The target is the bacterial UPF0235 protein D0433_08540, and the binder is a 90-residue minibinder.

Target sequence: MSGKYIAVYVHPRARQRRIALRGENRYEVWVPEAPADGAANKAVQRLLAEALTVAPSRLALIRGHTSRKKVFQLMSA

Starting design: GEEVEVIIEVDGERPLKGDYVHIAQYLLKIEDYMVMINILRVRENGKIRIVVNLWPEGDDDDAEEDEEERREVIRRAVERARRIVERLLQ

Predicted starting complex, target first:
């Protein structure tokens, strides 16, 4: 099974952590962390991993390190 | 030939309903847009469904989109997706 891409739109500086499925391999994520901080990216990764029921290490951020529009790649087991 | 449905998703749309098998996925760049193409087979009737999502590439989250460019990118993305499906079904 090859890896697949997951598009995420991020709302940084949110009051609470939240994730919502918006379409095929498309999510919106709310995190309290600042947008320019790698902590936001890590928080997004963790929320997405939980929603997908996979280990966080299976998700690699491949685009949008400083943007609200991010793409993760889910690696095969 | 098999029936093909093309669905264009925009931010804020609800998830697709139904039971699908993932066939293929592509992440492409067309003009200033990232384009994600998901190709699915509906389990119930075997029809092919193509879901195309697009968003502006780049780190400038506040840039205004050019509606004419967006429409052209959508047209090209759909055309590309149909050709991909045709090749997959050969």

The starting design laid three of its strands and several loops against the target. Near the middle, the binder's Gln25 hydrogen-bonded to the backbone of the target's Tyr5, with Leu27 resting on the same tyrosine. Binder Met36 and Trp55 covered target Ala7, and Trp55 also reached Lys69 and Val71. Binder Asn38 hydrogen-bonded to the backbone of target Glu24 and to Asn25. Around this core, binder acids faced target bases: Glu9 paired with Arg26, Glu57 with Arg63, and Asp62 with Arg68, while Asp61 hydrogen-bonded to Ser67 and the backbone of Arg68.

Every structure here is a model, and every change in binding was judged by computer prediction, never at the bench. Each design was compared with the parent sequence, meaning the best design up to that point, and replaced it only if it was predicted to bind better.

## Gln25→Lys

The Gln25→Lys variant was a drop: it was predicted to bind the target far worse, and the parent sequence stayed. Gln25, on the binder's second strand, had hydrogen-bonded to the backbone of target Tyr5 and lain against its side chain. With lysine there, the model could not place the binder reliably. A likely reason is that the mutation put a positive charge close to the target's own Lys4.

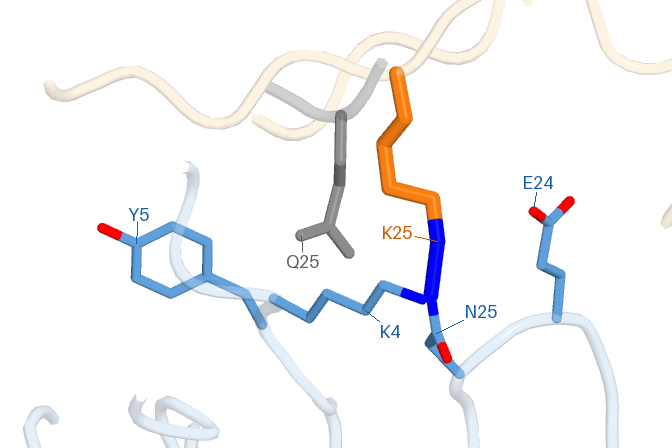
Gln25→Lys on the binder, with the old side chain in gray, the new one in orange, and target residues Lys4, Tyr5, Glu24 and Asn25 in blue. Here and below, any dashes link polar atoms that lie close in one sampled model; the description keeps to bonds found in a majority of the models.

## Met36→Phe with Trp55→Asp

Met36→Phe and Trp55→Asp on the target: probable impairment, and a large one by prediction. The parent sequence was kept. Met36 had covered target Ala7, Asn25 and Arg26, while Trp55 had covered Ala7, Lys69 and Val71. The double mutant had no dependable docked position. Replacing a broad aromatic with a small charged group probably cost nonpolar contact, but the pair was tested together, so neither mutation can be blamed alone.

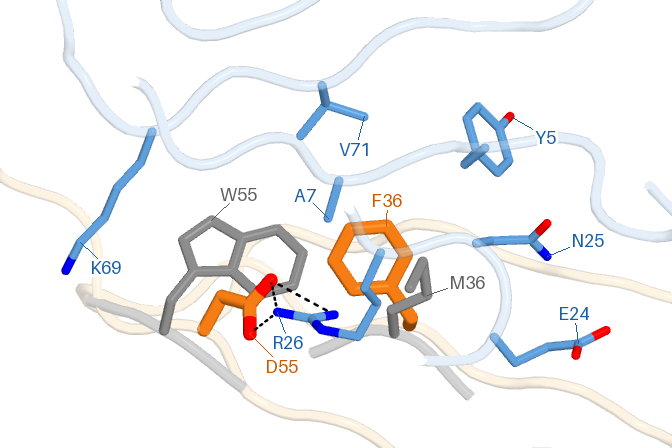
Met36→Phe and Trp55→Asp on the binder, near target residues Ala7, Asn25, Arg26, Lys69 and Val71.

## Glu9→Met

Entry for Glu9→Met: relative to the parent sequence, predicted binding deteriorated, and the mutation was not carried forward. Glu9, on the first strand, had formed a salt bridge with target Arg26. Met9 made only slight contact with Arg22 and Arg26, and the hydrogen bond from the backbone of binder Pro56 to target Lys69 also disappeared. Methionine has no charge to offer an arginine, which probably explains part of the loss.

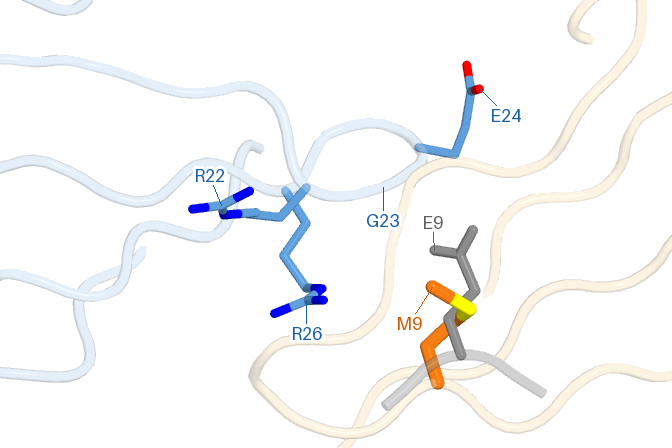
Glu9→Met on the binder, near target residues Arg22, Gly23, Glu24 and Arg26.

## Glu13→Asp with Glu57→Asp

It was the Glu13→Asp, Glu57→Asp variant whose binding was assessed here, and that binding was predicted to be stronger than that of the parent sequence. It became the new parent. Both positions are in loops, and both mutations shortened an acid while keeping its charge. Asp57 preserved the salt bridge with target Arg63, and Asp13 stayed at the edge of Arg22 and Arg26. Nearby, the backbones of binder Arg14 and Leu16 gained hydrogen bonds to Arg22 and Glu24. The shorter acids may have let the loop sit closer, though this test cannot divide the credit.

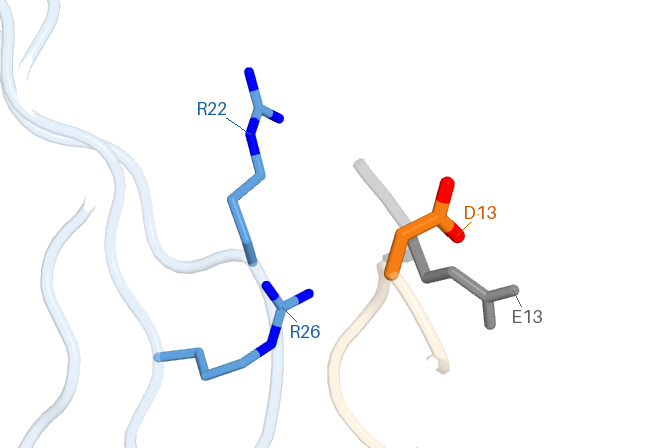
Glu13→Asp on the binder, near target residues Arg22 and Arg26.

## Asn53→Asp

Asn53→Asp was evaluated for its effect on binding to the target, and the predicted call was favorable. The mutation was carried forward. Asn53, on the fourth strand, had rested against target Arg26 without a charge interaction. Asp53 kept that contact and added a salt bridge, while binder Pro15 lost its contact with Arg22. The simplest inference is that a negative charge suits a position facing an arginine.

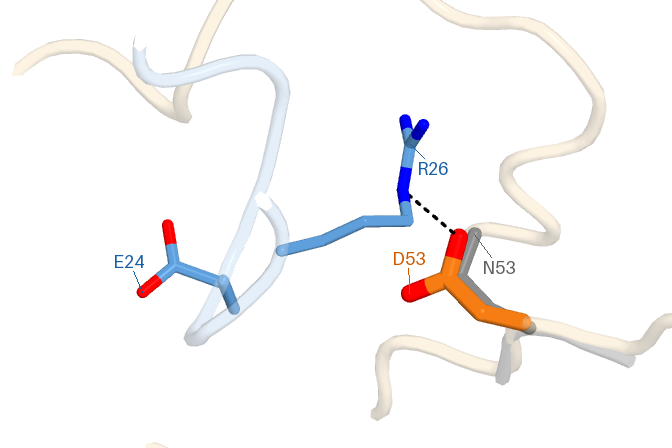
Asn53→Asp on the binder, near target residues Glu24 and Arg26.

## Gly12→Asp with Asp61→Arg

The Gly12→Asp, Asp61→Arg variant was a drop, predicted to bind the target far worse, so the parent sequence stood. Gly12 had given a backbone hydrogen bond to target Arg26. Asp61 had hydrogen-bonded to Ser67 and the backbone of Arg68, and in this parent it also formed salt bridges with Arg68 and Lys69. The double mutant gave no trustworthy pose. Arginine at 61 would probably be repelled by those two bases, but the contribution of Gly12→Asp remains unknown.

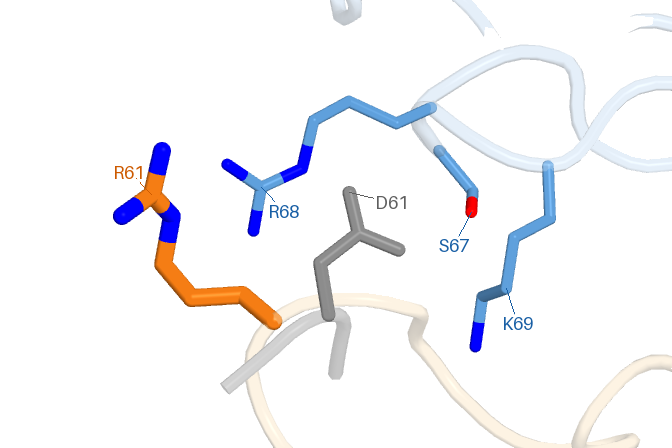
Asp61→Arg on the binder, with the variant laid onto the earlier design's pose, near target residues Ser67, Arg68 and Lys69.

## Asp53→Glu with Asp61→Gln

Asp53→Glu and Asp61→Gln on the target: probable impairment, again predicted to be large. The parent sequence was retained. Asp53 had its salt bridge with target Arg26, and Asp61 its polar and charged contacts with Ser67, Arg68 and Lys69. The model lost its settled binding position. Glutamine is polar but uncharged, so it could not have kept the salt bridges at 61. Whether the longer acid at 53 also did harm cannot be told from this pair.

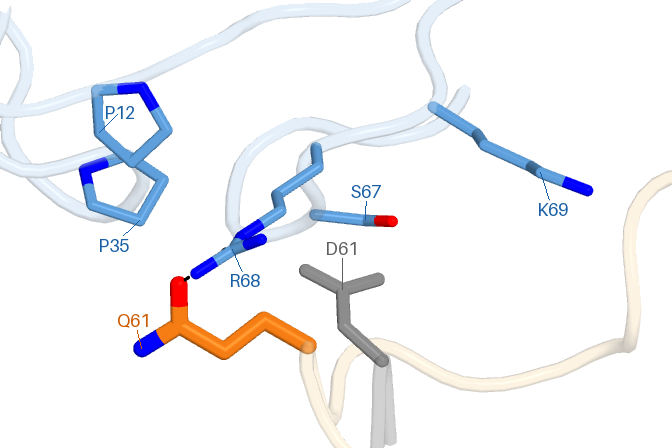
Asp61→Gln on the binder, near target residues Ser67, Arg68 and Lys69.

## Asn38→Asp

Entry for Asn38→Asp: relative to the parent sequence, predicted binding deteriorated sharply, and the mutation was dropped. Asn38, on the third strand, had hydrogen-bonded to the backbone of target Glu24 and to Asn25. Asp38 kept the bond to Asn25 and gained a salt bridge with Arg26, but lost the one to Glu24's backbone. An acid placed against the acidic Glu24 is probably unwelcome, and the new salt bridge did not make up for it.

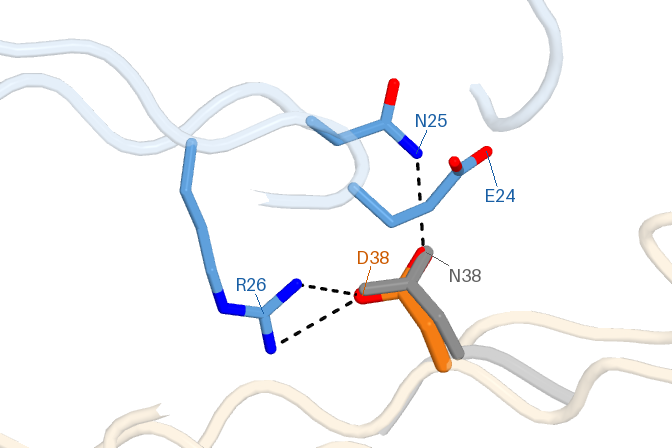
Asn38→Asp on the binder, near target residues Glu24, Asn25 and Arg26.

## Asp53→Gln with Trp55→Gln

It was the Asp53→Gln, Trp55→Gln variant whose binding was assessed here, and that binding was predicted to be far weaker than that of the parent sequence, which remained in place. Asp53 had paired with target Arg26, and Trp55 had covered Ala7, Lys69 and Val71. No reliable complex was modelled. Glutamine offers neither the charge of aspartate nor the broad ring of tryptophan, so both losses may have mattered, in unknown proportions.

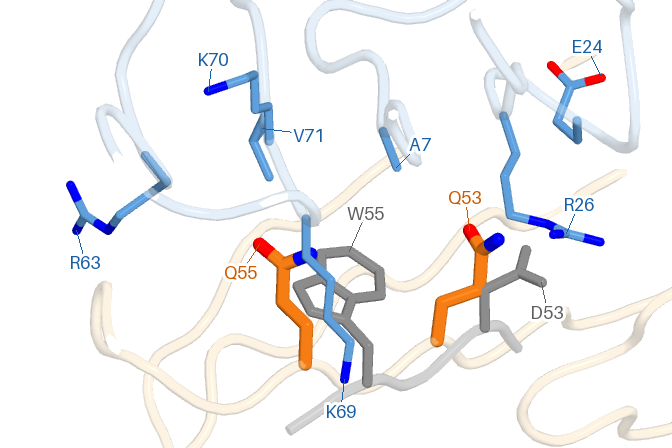
Asp53→Gln and Trp55→Gln on the binder, near target residues Ala7, Arg26, Lys69 and Val71.

## Asp11→Trp with Leu27→Phe

Asp11→Trp with Leu27→Phe was evaluated for its effect on binding to the target, and the predicted call was strongly unfavorable. The parent sequence was kept. Asp11 had made only slight contact with target Arg26, whereas Trp11 spread over Ala7, Val8, Tyr9 and Lys69. Phe27 still covered Tyr5 and also reached Val71. Yet Met36 lost Asn25, and Asp53 lost its contact with Arg26. The two large aromatics may have displaced better-fitting neighbors, so more contact did not mean better predicted binding.

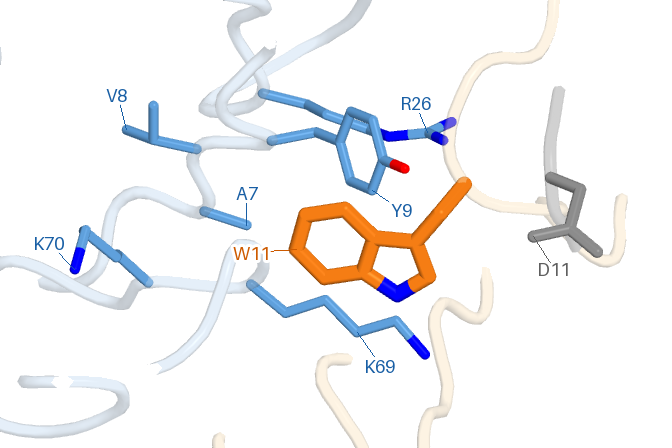
Asp11→Trp on the binder, with the old binder laid onto the new pose, near target residues Ala7, Val8, Tyr9 and Lys69.

## Leu16→Phe with Asp61→Leu

The Leu16→Phe, Asp61→Leu variant was a drop, predicted to bind the target worse, and the parent sequence stayed. The backbone hydrogen bond from residue 16 to target Glu24 survived, though the side-chain contact there did not. Leu61 still touched Arg68 and Lys69, but the hydrogen bonds and salt bridges of Asp61 were gone. Leucine cannot answer basic residues with charge, a probable cost, although Leu16→Phe was not tested separately.

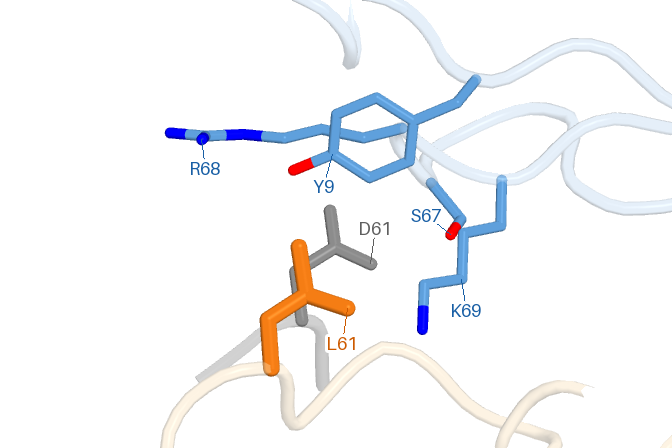
Asp61→Leu on the binder, near target residues Ser67, Arg68 and Lys69.

## Asp13→Gly

Asp13→Gly on the target: probable impairment. The parent sequence remained. Asp13 had only grazed target Arg22, and Gly13 made similarly faint contact with Arg22, Gly23 and Arg26. The contacts therefore explain little. Removing a negative charge near two arginines may have contributed.

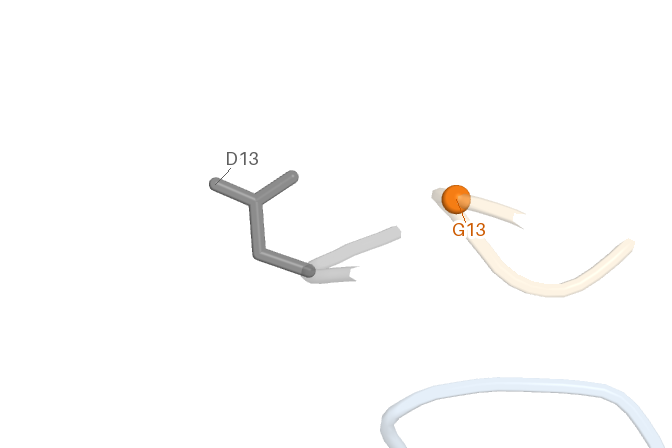
Asp13→Gly on the binder, with the old binder laid onto the new pose and no target residue close enough to be drawn.

## Gln25→Asn with Asn38→Glu

Entry for Gln25→Asn and Asn38→Glu: relative to the parent sequence, predicted binding deteriorated greatly, and neither mutation was kept. Asn25 still hydrogen-bonded to the backbone of target Tyr5 and also touched Lys4. Glu38 held on to Asn25 of the target but lost the hydrogen bond to Glu24's backbone, and binder Trp55 lost Ala7. As with aspartate at 38, an acid near Glu24 is a plausible problem, though the paired mutation blurs the verdict.

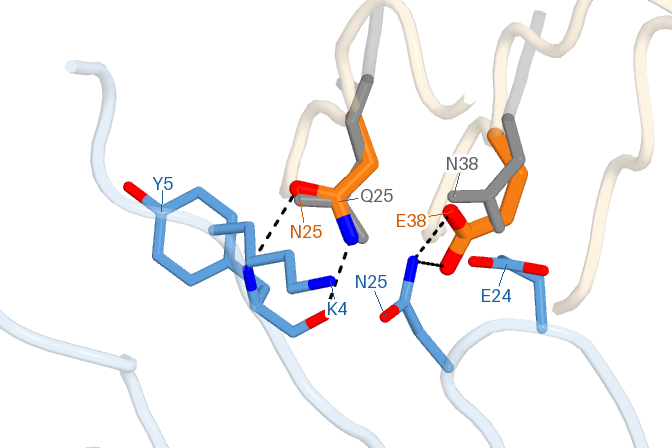
Gln25→Asn and Asn38→Glu on the binder, near target residues Lys4, Tyr5, Glu24 and Asn25.

## Leu40→Tyr

It was the Leu40→Tyr variant whose binding was assessed here, and that binding was predicted to be far weaker than that of the parent sequence, which was retained. Both Leu40 and Tyr40 lay against target Glu24. The difference appeared next door, where binder Asn38 lost its hydrogen bonds to Glu24's backbone and to Asn25. The larger tyrosine probably disturbed that neighbor.

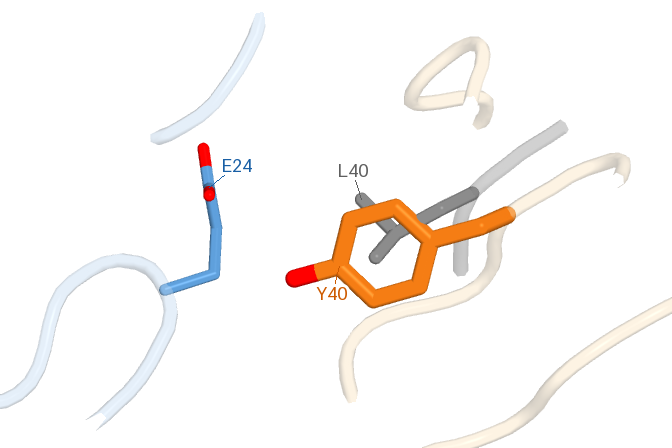
Leu40→Tyr on the binder, near target residue Glu24.

## Leu16→Phe with His22→Glu

Leu16→Phe with His22→Glu was evaluated for its effect on binding to the target, and the predicted call was favorable. This design became the new parent. Phe16 kept the backbone hydrogen bond to target Glu24 but lost the side-chain contact. In the parent, His22 had made only marginal contact with Asn25; Glu22 formed a salt bridge with Lys4 and a hydrogen bond to Asn25. The new charge pairing is a likely source of the gain, but the two mutations were not separated.

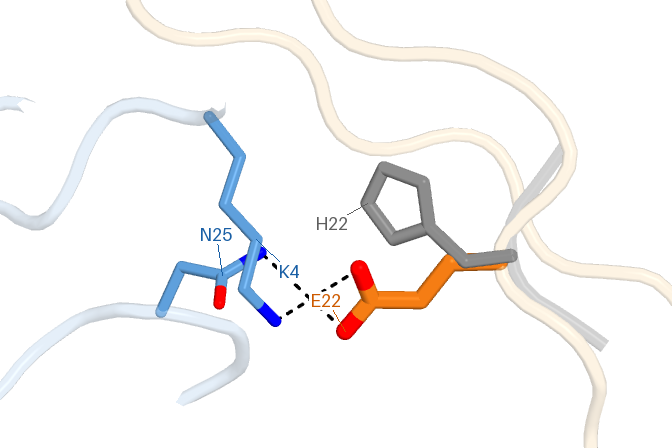
His22→Glu on the binder, near target residues Lys4 and Asn25.

## Asp13→Glu

The Asp13→Glu variant was a drop, predicted to bind the target worse, so the parent sequence was kept. This mutation restored the starting residue at 13 in a changed background. Glutamate and aspartate made the same faint contact with target Arg22 and Arg26, so the contacts do not explain the result. Since the charge was unchanged, side-chain length may matter here.

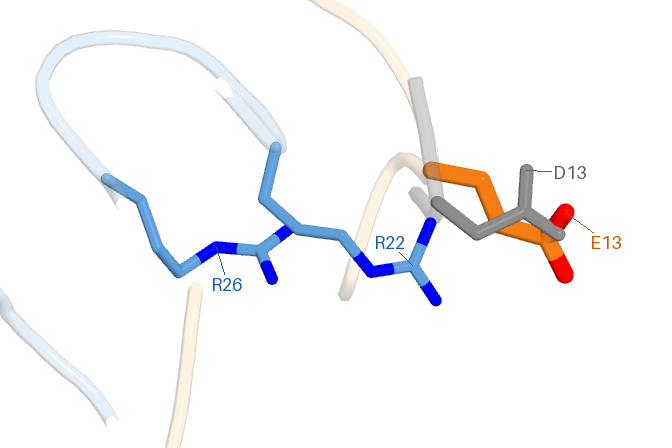
Asp13→Glu on the binder, near target residues Arg22 and Arg26.

## The final design

The best design overall was the one that introduced Phe16 and Glu22. It also carried Asp13, Asp53 and Asp57, and was predicted to bind far better than the starting design.

Final design: GEEVEVIIEVDGDRPFKGDYVEIAQYLLKIEDYMVMINILRVRENGKIRIVVDLWPDGDDDDAEEDEEERREVIRRAVERARRIVERLLQ

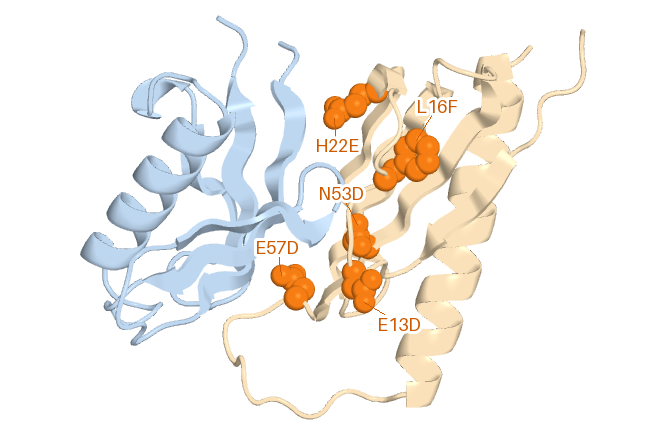
The whole final complex, with the target in pale blue, the binder in pale orange, and the side chains that differ from the start shown as orange spheres.

## What this target wants from a binder

The predictions favor a binder that matches a largely basic surface with well-placed acids. Aspartate at 53 is the clearest case: tested alone, it gained a salt bridge with target Arg26 and improved on asparagine. Glutamate at 9 suits the same arginine better than methionine. Aspartate at 57 keeps the pairing with Arg63, and glutamate at 22 can reach Lys4, though both arrived with a second mutation. At 61, aspartate served Ser67, Arg68 and Lys69, and designs with arginine, glutamine or leucine there all fared worse, always alongside another change. At 13, aspartate was favored over both glycine and glutamate, for reasons the contacts leave open.

Acid is not welcome everywhere. Position 38 faces target Glu24 and favors the neutral, hydrogen-bonding asparagine: aspartate failed there alone, and glutamate failed in a pair. Position 25 favors glutamine against Tyr5, with lysine strongly disfavored. Leucine at 40 is preferred to tyrosine. Trp55 appears to be a nonpolar anchor over Ala7 and Val71, since both designs that replaced it with a polar residue lost their pose, though each carried another mutation. Finally, extra aromatic bulk at 11 and 27 together brought new contacts but poorer predicted binding, so contacts are best judged by what they displace as well as what they add.